Biochemist: Which surface does this binder cover? It is a 68-residue minibinder against a response regulator receiver protein from Cyanophyceae.

Target: MNKILIAEDEVRIATFIEKGLRKNGFLTAVASDGKQALQMASNKEFTLLLLDLGLPIKDGWSVLQELRSQDKVLPIILLTAMNDERHCTIAFNLGANAYVNKPFRFSDLLEKINLYLENT

Starting binder: MVLSGFQFVDIVALLMENPKYKDLVQFLLDYFRENRGRIRLSRRQIRILRRIFRRDGKLREFRRILRQ

Structural biologist: A mostly helical patch, where the target's hydrophobic Trp61, Ile90 and Leu94 lie among polar residues such as Asp59, Gln65, Arg86 and Asn93. The binder covers it with its first two helices. Every structure and outcome here is a computed prediction, with no binding measured.

Biochemist: Up, down or flat: how do S4R, R33M and R36N together affect binding?

Structural biologist: Down, by prediction. In binder helix 2, Met33 gives up arginine's hydrogen bonds to target Asn93, contacting Gln65 and Leu94 instead. Loop residue 36 trades a salt bridge with target Glu66 for a hydrogen bond to Ser69, while position 4 still grazes target Asp59. The lost polar contacts may outweigh the gains.

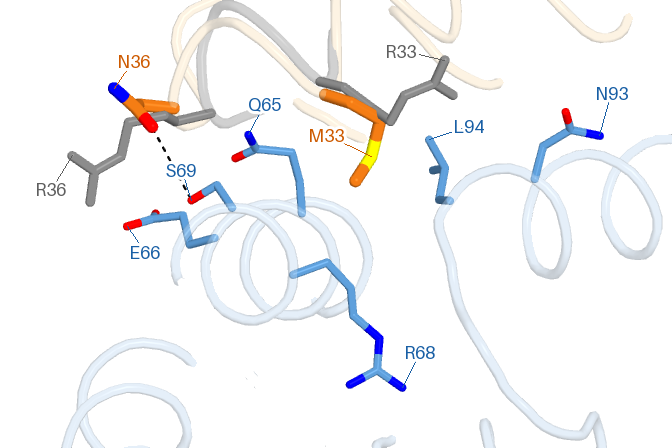
R33M and R36N, old side chains gray and new ones orange, with target residues including Gln65, Glu66 and Asn93 in blue. Here and below, any dashes link polar atoms that lie close in one sampled model; a bond that most other predictions lack is treated as absent in the text.

Biochemist: Does binding get worse or better with I39V?

Structural biologist: Worse, the model suggests. This shortens a binder loop side chain by one carbon, but neither version steadily touches the target, so the contacts offer no explanation.

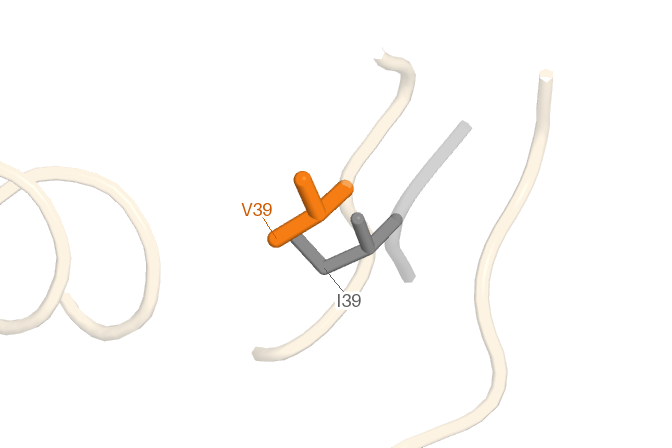
I39V, with no target residue close enough to draw.

Biochemist: What is the expected outcome of F6Q with E34R?

Structural biologist: Probably diminished binding, as modelled. Binder Phe6, in helix 1, lies against target Leu53, Gly54, Asp59, Trp61 and Met82. Glutamine keeps the backbone bond to Asp59 and hydrogen-bonds to Trp61, but covers less surface. Binder Arg34 only brushes target Gln65. Either mutation could be responsible.

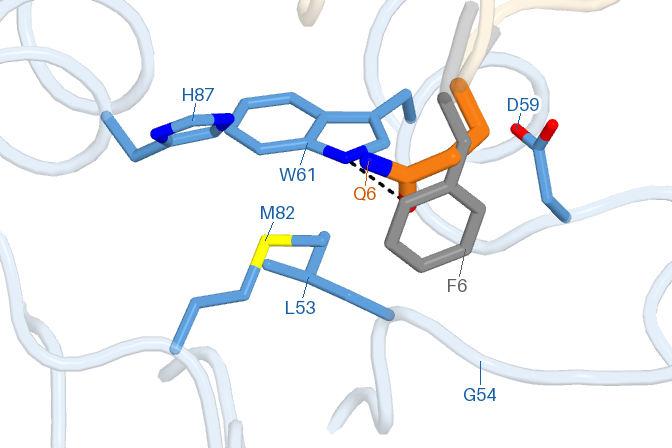
F6Q beside target Leu53, Asp59, Trp61 and Met82.

Biochemist: Up, down or flat for F6Q with N35A?

Structural biologist: Up, by prediction, so this design becomes the parent, the one we build on. Binder Gln6 again hydrogen-bonds to target Trp61, and loop position 35, previously unengaged, gains a backbone bond to target Gln65. Elsewhere, binder Gly5 and Phe32 add backbone bonds to target Ser62 and Gln65, and binder Leu29 reaches target Ile90. Since F6Q appears in both designs, its companion seems to matter, perhaps by changing how the binder settles.

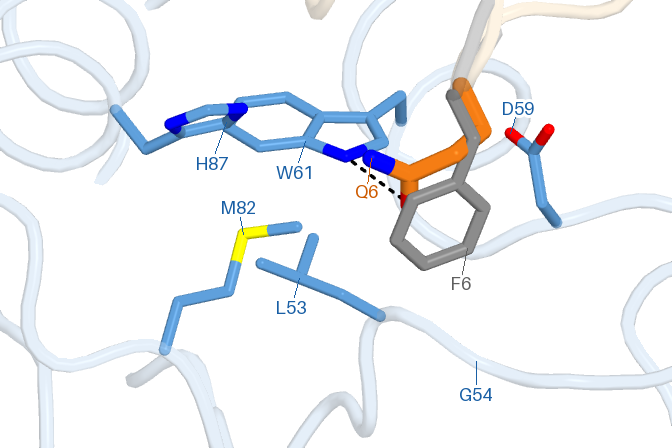
F6Q with target Asp59, Trp61 and His87 nearby.

Biochemist: Worse or better with I48K?

Structural biologist: Better, the model suggests, and Lys48 joins the parent. A charged side chain replaces a hydrophobic one in binder helix 3. Neither holds a target contact, so the interface does not explain the gain.

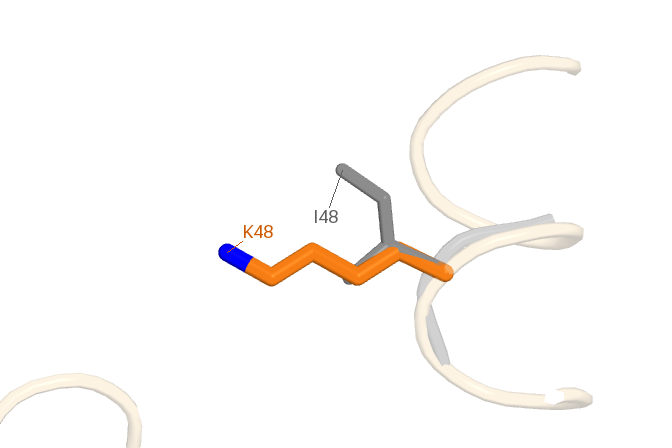
I48K, with no target residue within drawing range.

Biochemist: What should we expect from G5Y, E17Q and R33A?

Structural biologist: Greatly diminished predicted binding. In helix 1, binder Tyr5 contacts target Trp61, Ser62 and Gln65 but loses glycine's backbone bond to Asp59. Binder Ala33 cannot hydrogen-bond to target Asn93 as arginine does, while Gln17 stays against target Arg86. Added bulk apparently fails to replace those bonds.

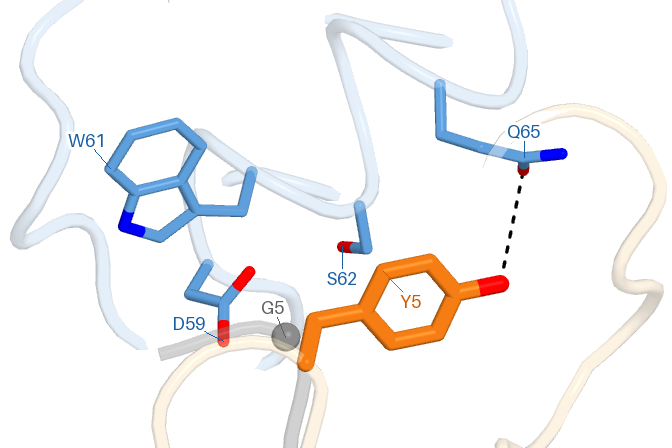
G5Y among target Asp59, Trp61, Ser62 and Gln65.

Biochemist: Do V12L and E17W send binding up, down or neither?

Structural biologist: It is predicted to stay flat, so the parent stands. In binder helix 1, position 12 still rests on target Ile90 and position 17 on target Arg86. Both seem to have room for larger side chains.

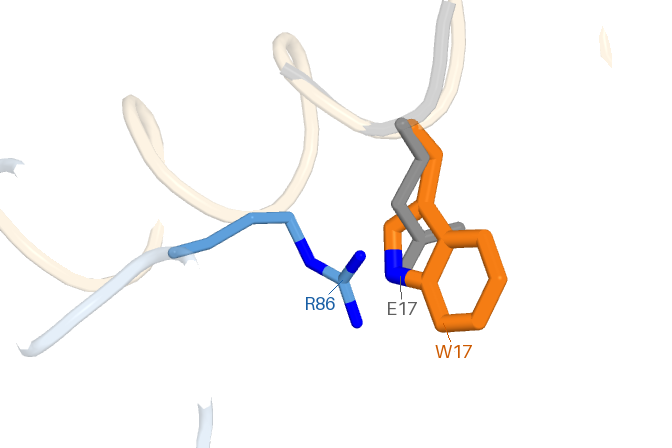
E17W next to target Arg86.

Biochemist: Is binding worse or better with V9Y and F32W?

Structural biologist: Much worse, as modelled. Binder Tyr9 keeps valine's contacts with target Trp61 and Ile90 and adds a hydrogen bond to His87. Binder Trp32 reaches target Trp61 but loses the backbone bond to Gln65. Meanwhile, binder Gly5 loses its bond to target Asp59, and Gln6 its hold on target Trp61. Two enlarged residues may crowd that tryptophan.

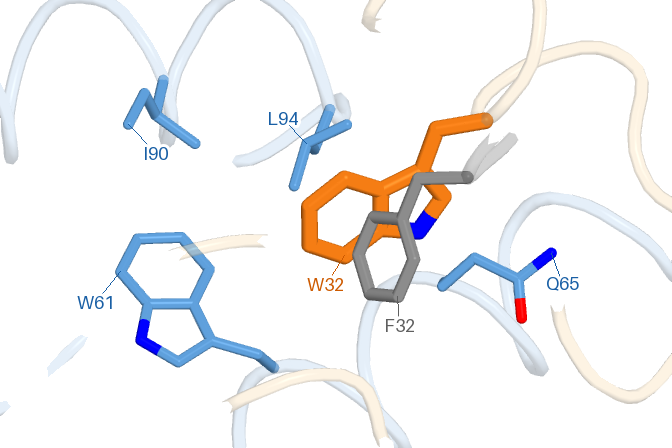
F32W amid target Trp61, Gln65, Ile90 and Leu94.

Biochemist: What is the expected outcome of G5L with A13D?

Structural biologist: Sharply diminished binding is predicted. In the parent, Gly5 bonds to target Asp59 and Ala13 lies against target His87. The variant cannot be placed reliably, so its contacts are unknown. Bulk at one close approach, or charge at the other, could be disruptive.

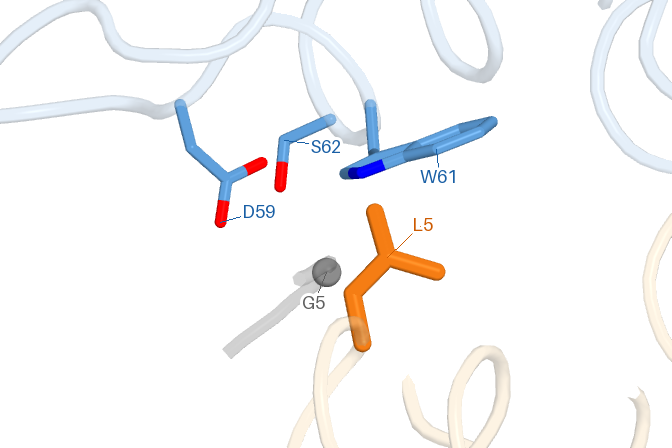
G5L near target Asp59, Trp61 and Ser62.

Biochemist: Up, down or flat with E17D and R33F?

Structural biologist: Far down, by prediction. Binder Asp17 gains a salt bridge to target Arg86, but Phe33 abandons the bonds to target Gln65 and Asn93 and leans on Arg68. A phenyl ring lacks arginine's hydrogen-bond donors, making position 33 the likelier cause.

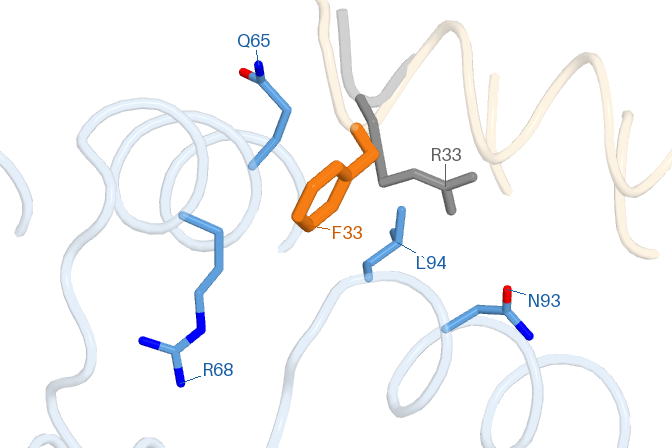
R33F with target Gln65, Arg68, Asn93 and Leu94.

Biochemist: Does S4T make binding worse or better?

Structural biologist: Most likely neither, the model says. Both small hydroxyl-bearing residues only skim target Asp59 from a binder loop, and the parent keeps serine.

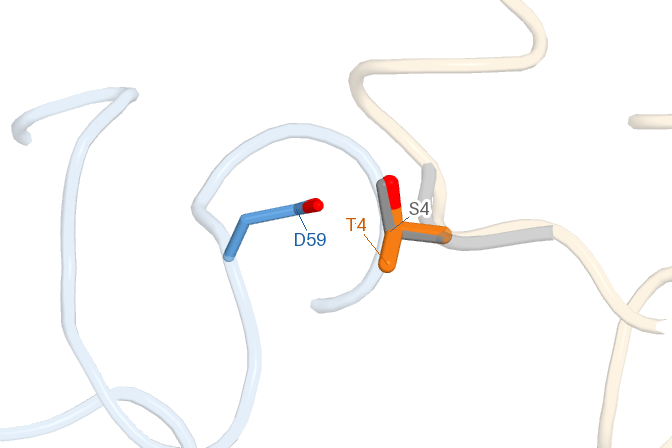
S4T beside target Asp59.

Biochemist: What do you expect of I39V on the current parent?

Structural biologist: Probably unchanged binding, as computed, so it is not kept. Again neither residue has a lasting target contact. The earlier penalty may depend on the surrounding sequence.

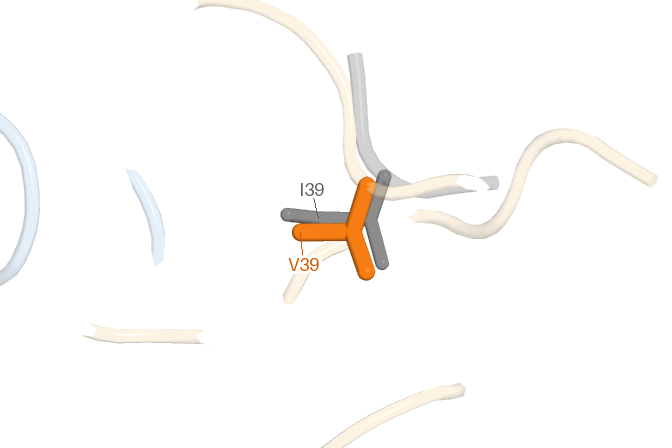
I39V, with no target residue near enough to show.

Biochemist: Up, down or flat for V12E, F32A and R33F?

Structural biologist: Steeply down in the prediction, with no dependable placement of the binder. The mutations put a charge where Val12 meets target Ile90, strip away the ring lying on target Gln65 and Leu94, and remove the arginine bonding to target Asn93. Any of these could contribute.

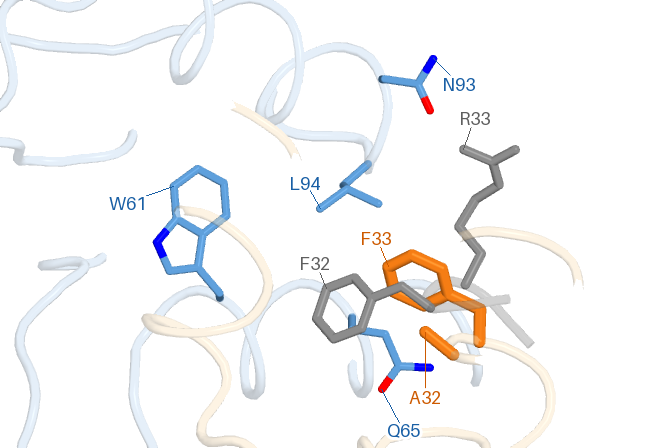
R33F and F32A, laid onto the earlier design's pose, near target Trp61, Gln65, Asn93 and Leu94.

Biochemist: Worse or better with E17H, Q26N and E34R?

Structural biologist: Better, as modelled, and all three enter the parent. Binder His17 touches target Arg86 more lightly than glutamate does. In helix 2, Asn26 loses a faint contact with target Asn93, and Arg34 gains one with target Gln65. These marginal changes do not explain the gain, though E34R, earlier part of a losing design, is evidently tolerable here.

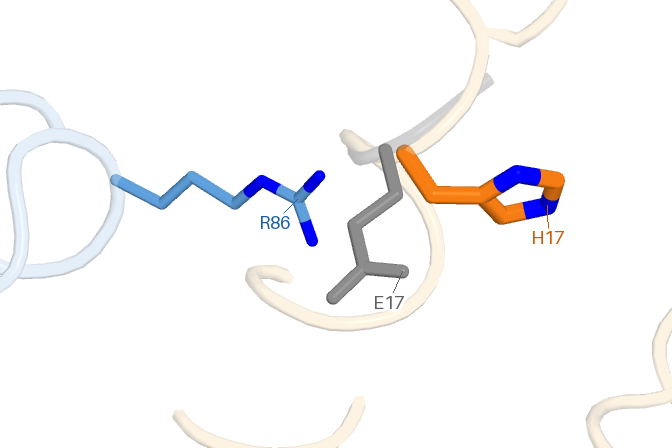
E17H alongside target Arg86.

Biochemist: What is the expected result of M16D, R33Y and A35L?

Structural biologist: Much weaker predicted binding. In helix 1, binder Met16 spans target Arg86, Thr89 and Ile90; aspartate exchanges that packing for a salt bridge and backbone bond to Arg86. Binder Tyr33 loses the bonds to target Gln65 and Asn93, while Leu35 retains its backbone bond to target Gln65. Once more, a new salt bridge seems unable to offset the losses.

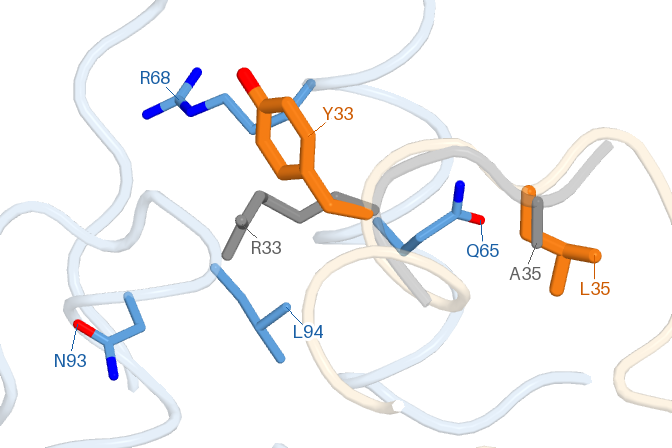
R33Y and A35L near target Gln65, Arg68, Asn93 and Leu94.

Biochemist: And L14V: up, down or flat?

Structural biologist: Down, by prediction. Either residue only grazes target Arg86, so the contacts say little. Valine's branching near the backbone suits helices less well, which might unsettle binder helix 1.

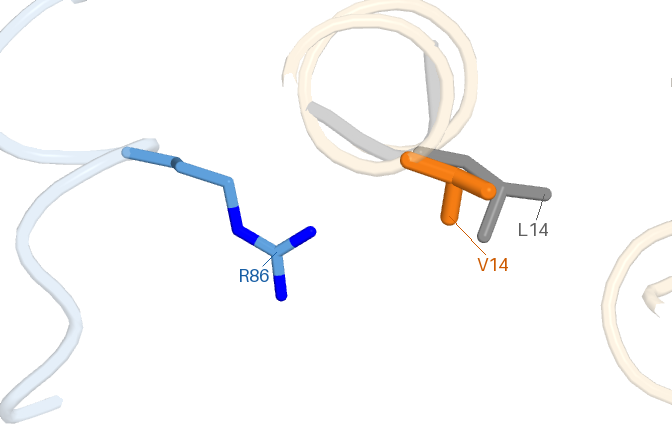
L14V near target Arg86.

Biochemist: Do Q6K, H17E and A35N leave binding worse or better?

Structural biologist: Worse, the model suggests. Binder Lys6 still lies against target Trp61 but lacks glutamine's hydrogen bond to it, and binder Phe32 slips off that ring. Binder Glu17 settles on target Arg86, and Asn35 keeps the backbone bond to target Gln65. The looser hold on the tryptophan is a plausible cause.

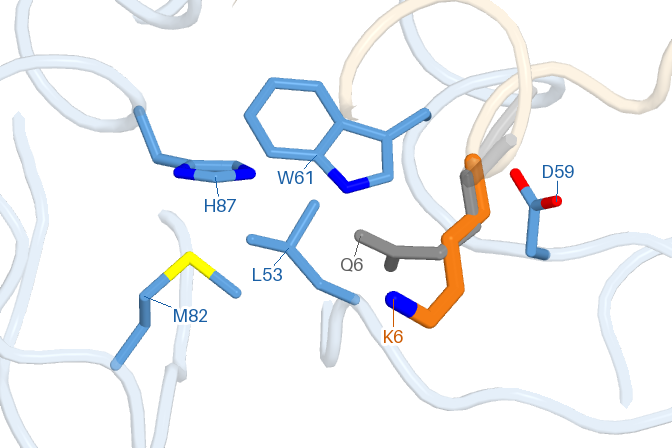
Q6K among target Leu53, Asp59, Trp61 and Met82.

Biochemist: What outcome is expected for D10N, M16W and H17E?

Structural biologist: Probably diminished binding, as computed. Binder Asn10 preserves the hydrogen bond to target His87. Binder Trp16 covers methionine's partners and adds a backbone bond to target Arg86, which binder Glu17 also presses against. No lost contact accounts for the decline.

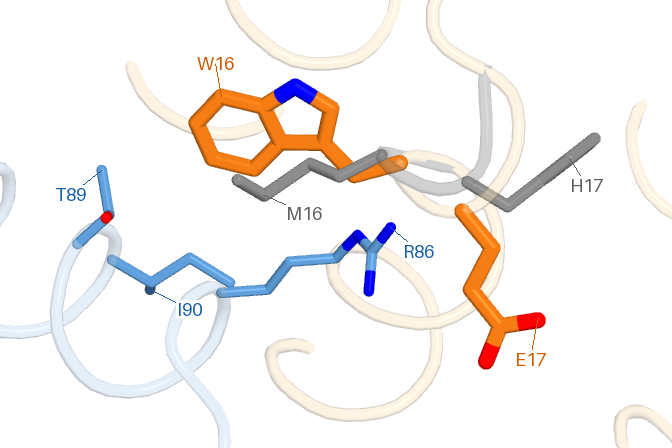
M16W and H17E with target Arg86, Thr89 and Ile90.

Biochemist: Up, down or flat with G5N, H17L and F32M?

Structural biologist: Far down, by prediction. Binder Asn5 hydrogen-bonds to target Ser62, but positions 5 and 6 both lose their backbone bonds to target Asp59. Binder Met32 keeps only target Leu94, letting go of Trp61 and Gln65, while binder Leu17 rests on target Arg86. Losing glycine's close approach and the aromatic ring may loosen both helices' grip.

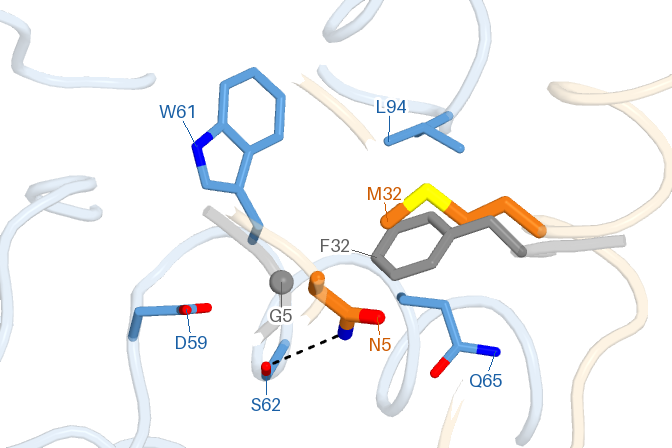
F32M and G5N with target Asp59, Trp61, Ser62, Gln65 and Leu94.

Biochemist: Which design comes out best overall?

Structural biologist: The one carrying F6Q, E17H, Q26N, E34R, N35A and I48K. It is predicted to bind far better than the start, with a confidently modelled interface.

Final binder: MVLSGQQFVDIVALLMHNPKYKDLVNFLLDYFRRARGRIRLSRRQIRKLRRIFRRDGKLREFRRILRQ

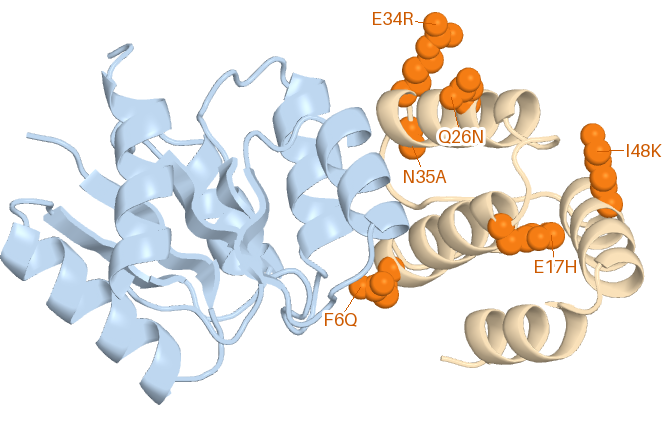
The whole final complex, target pale blue and binder pale orange, with side chains that differ from the start as orange spheres.

Biochemist: So what does this target want from a binder?

Structural biologist: The predictions favor hydrophobic packing edged with hydrogen bonds. On the binder, that means compact Val9 and aromatic Phe32 against target Trp61, and nonpolar residues at 12, 16 and 29 around target Ile90. At the edges, they favor tiny Gly5 beside target Asp59, the Gln6 amide on target Trp61, Asp10 and small Ala13 at target His87, and Arg33 reaching target Asn93. Binder positions 32, 33 and 35 add backbone bonds to target Gln65. Position 17 appears more permissive, and Leu14 and Lys48 are favored despite little or no contact.

They disfavor designs that enlarge Gly5, replace Phe32 or Arg33, or put acids at binder positions 12, 13 or 16, even when a salt bridge to target Arg86 results. Those mutations all come in combinations, so each individual warning is an inference.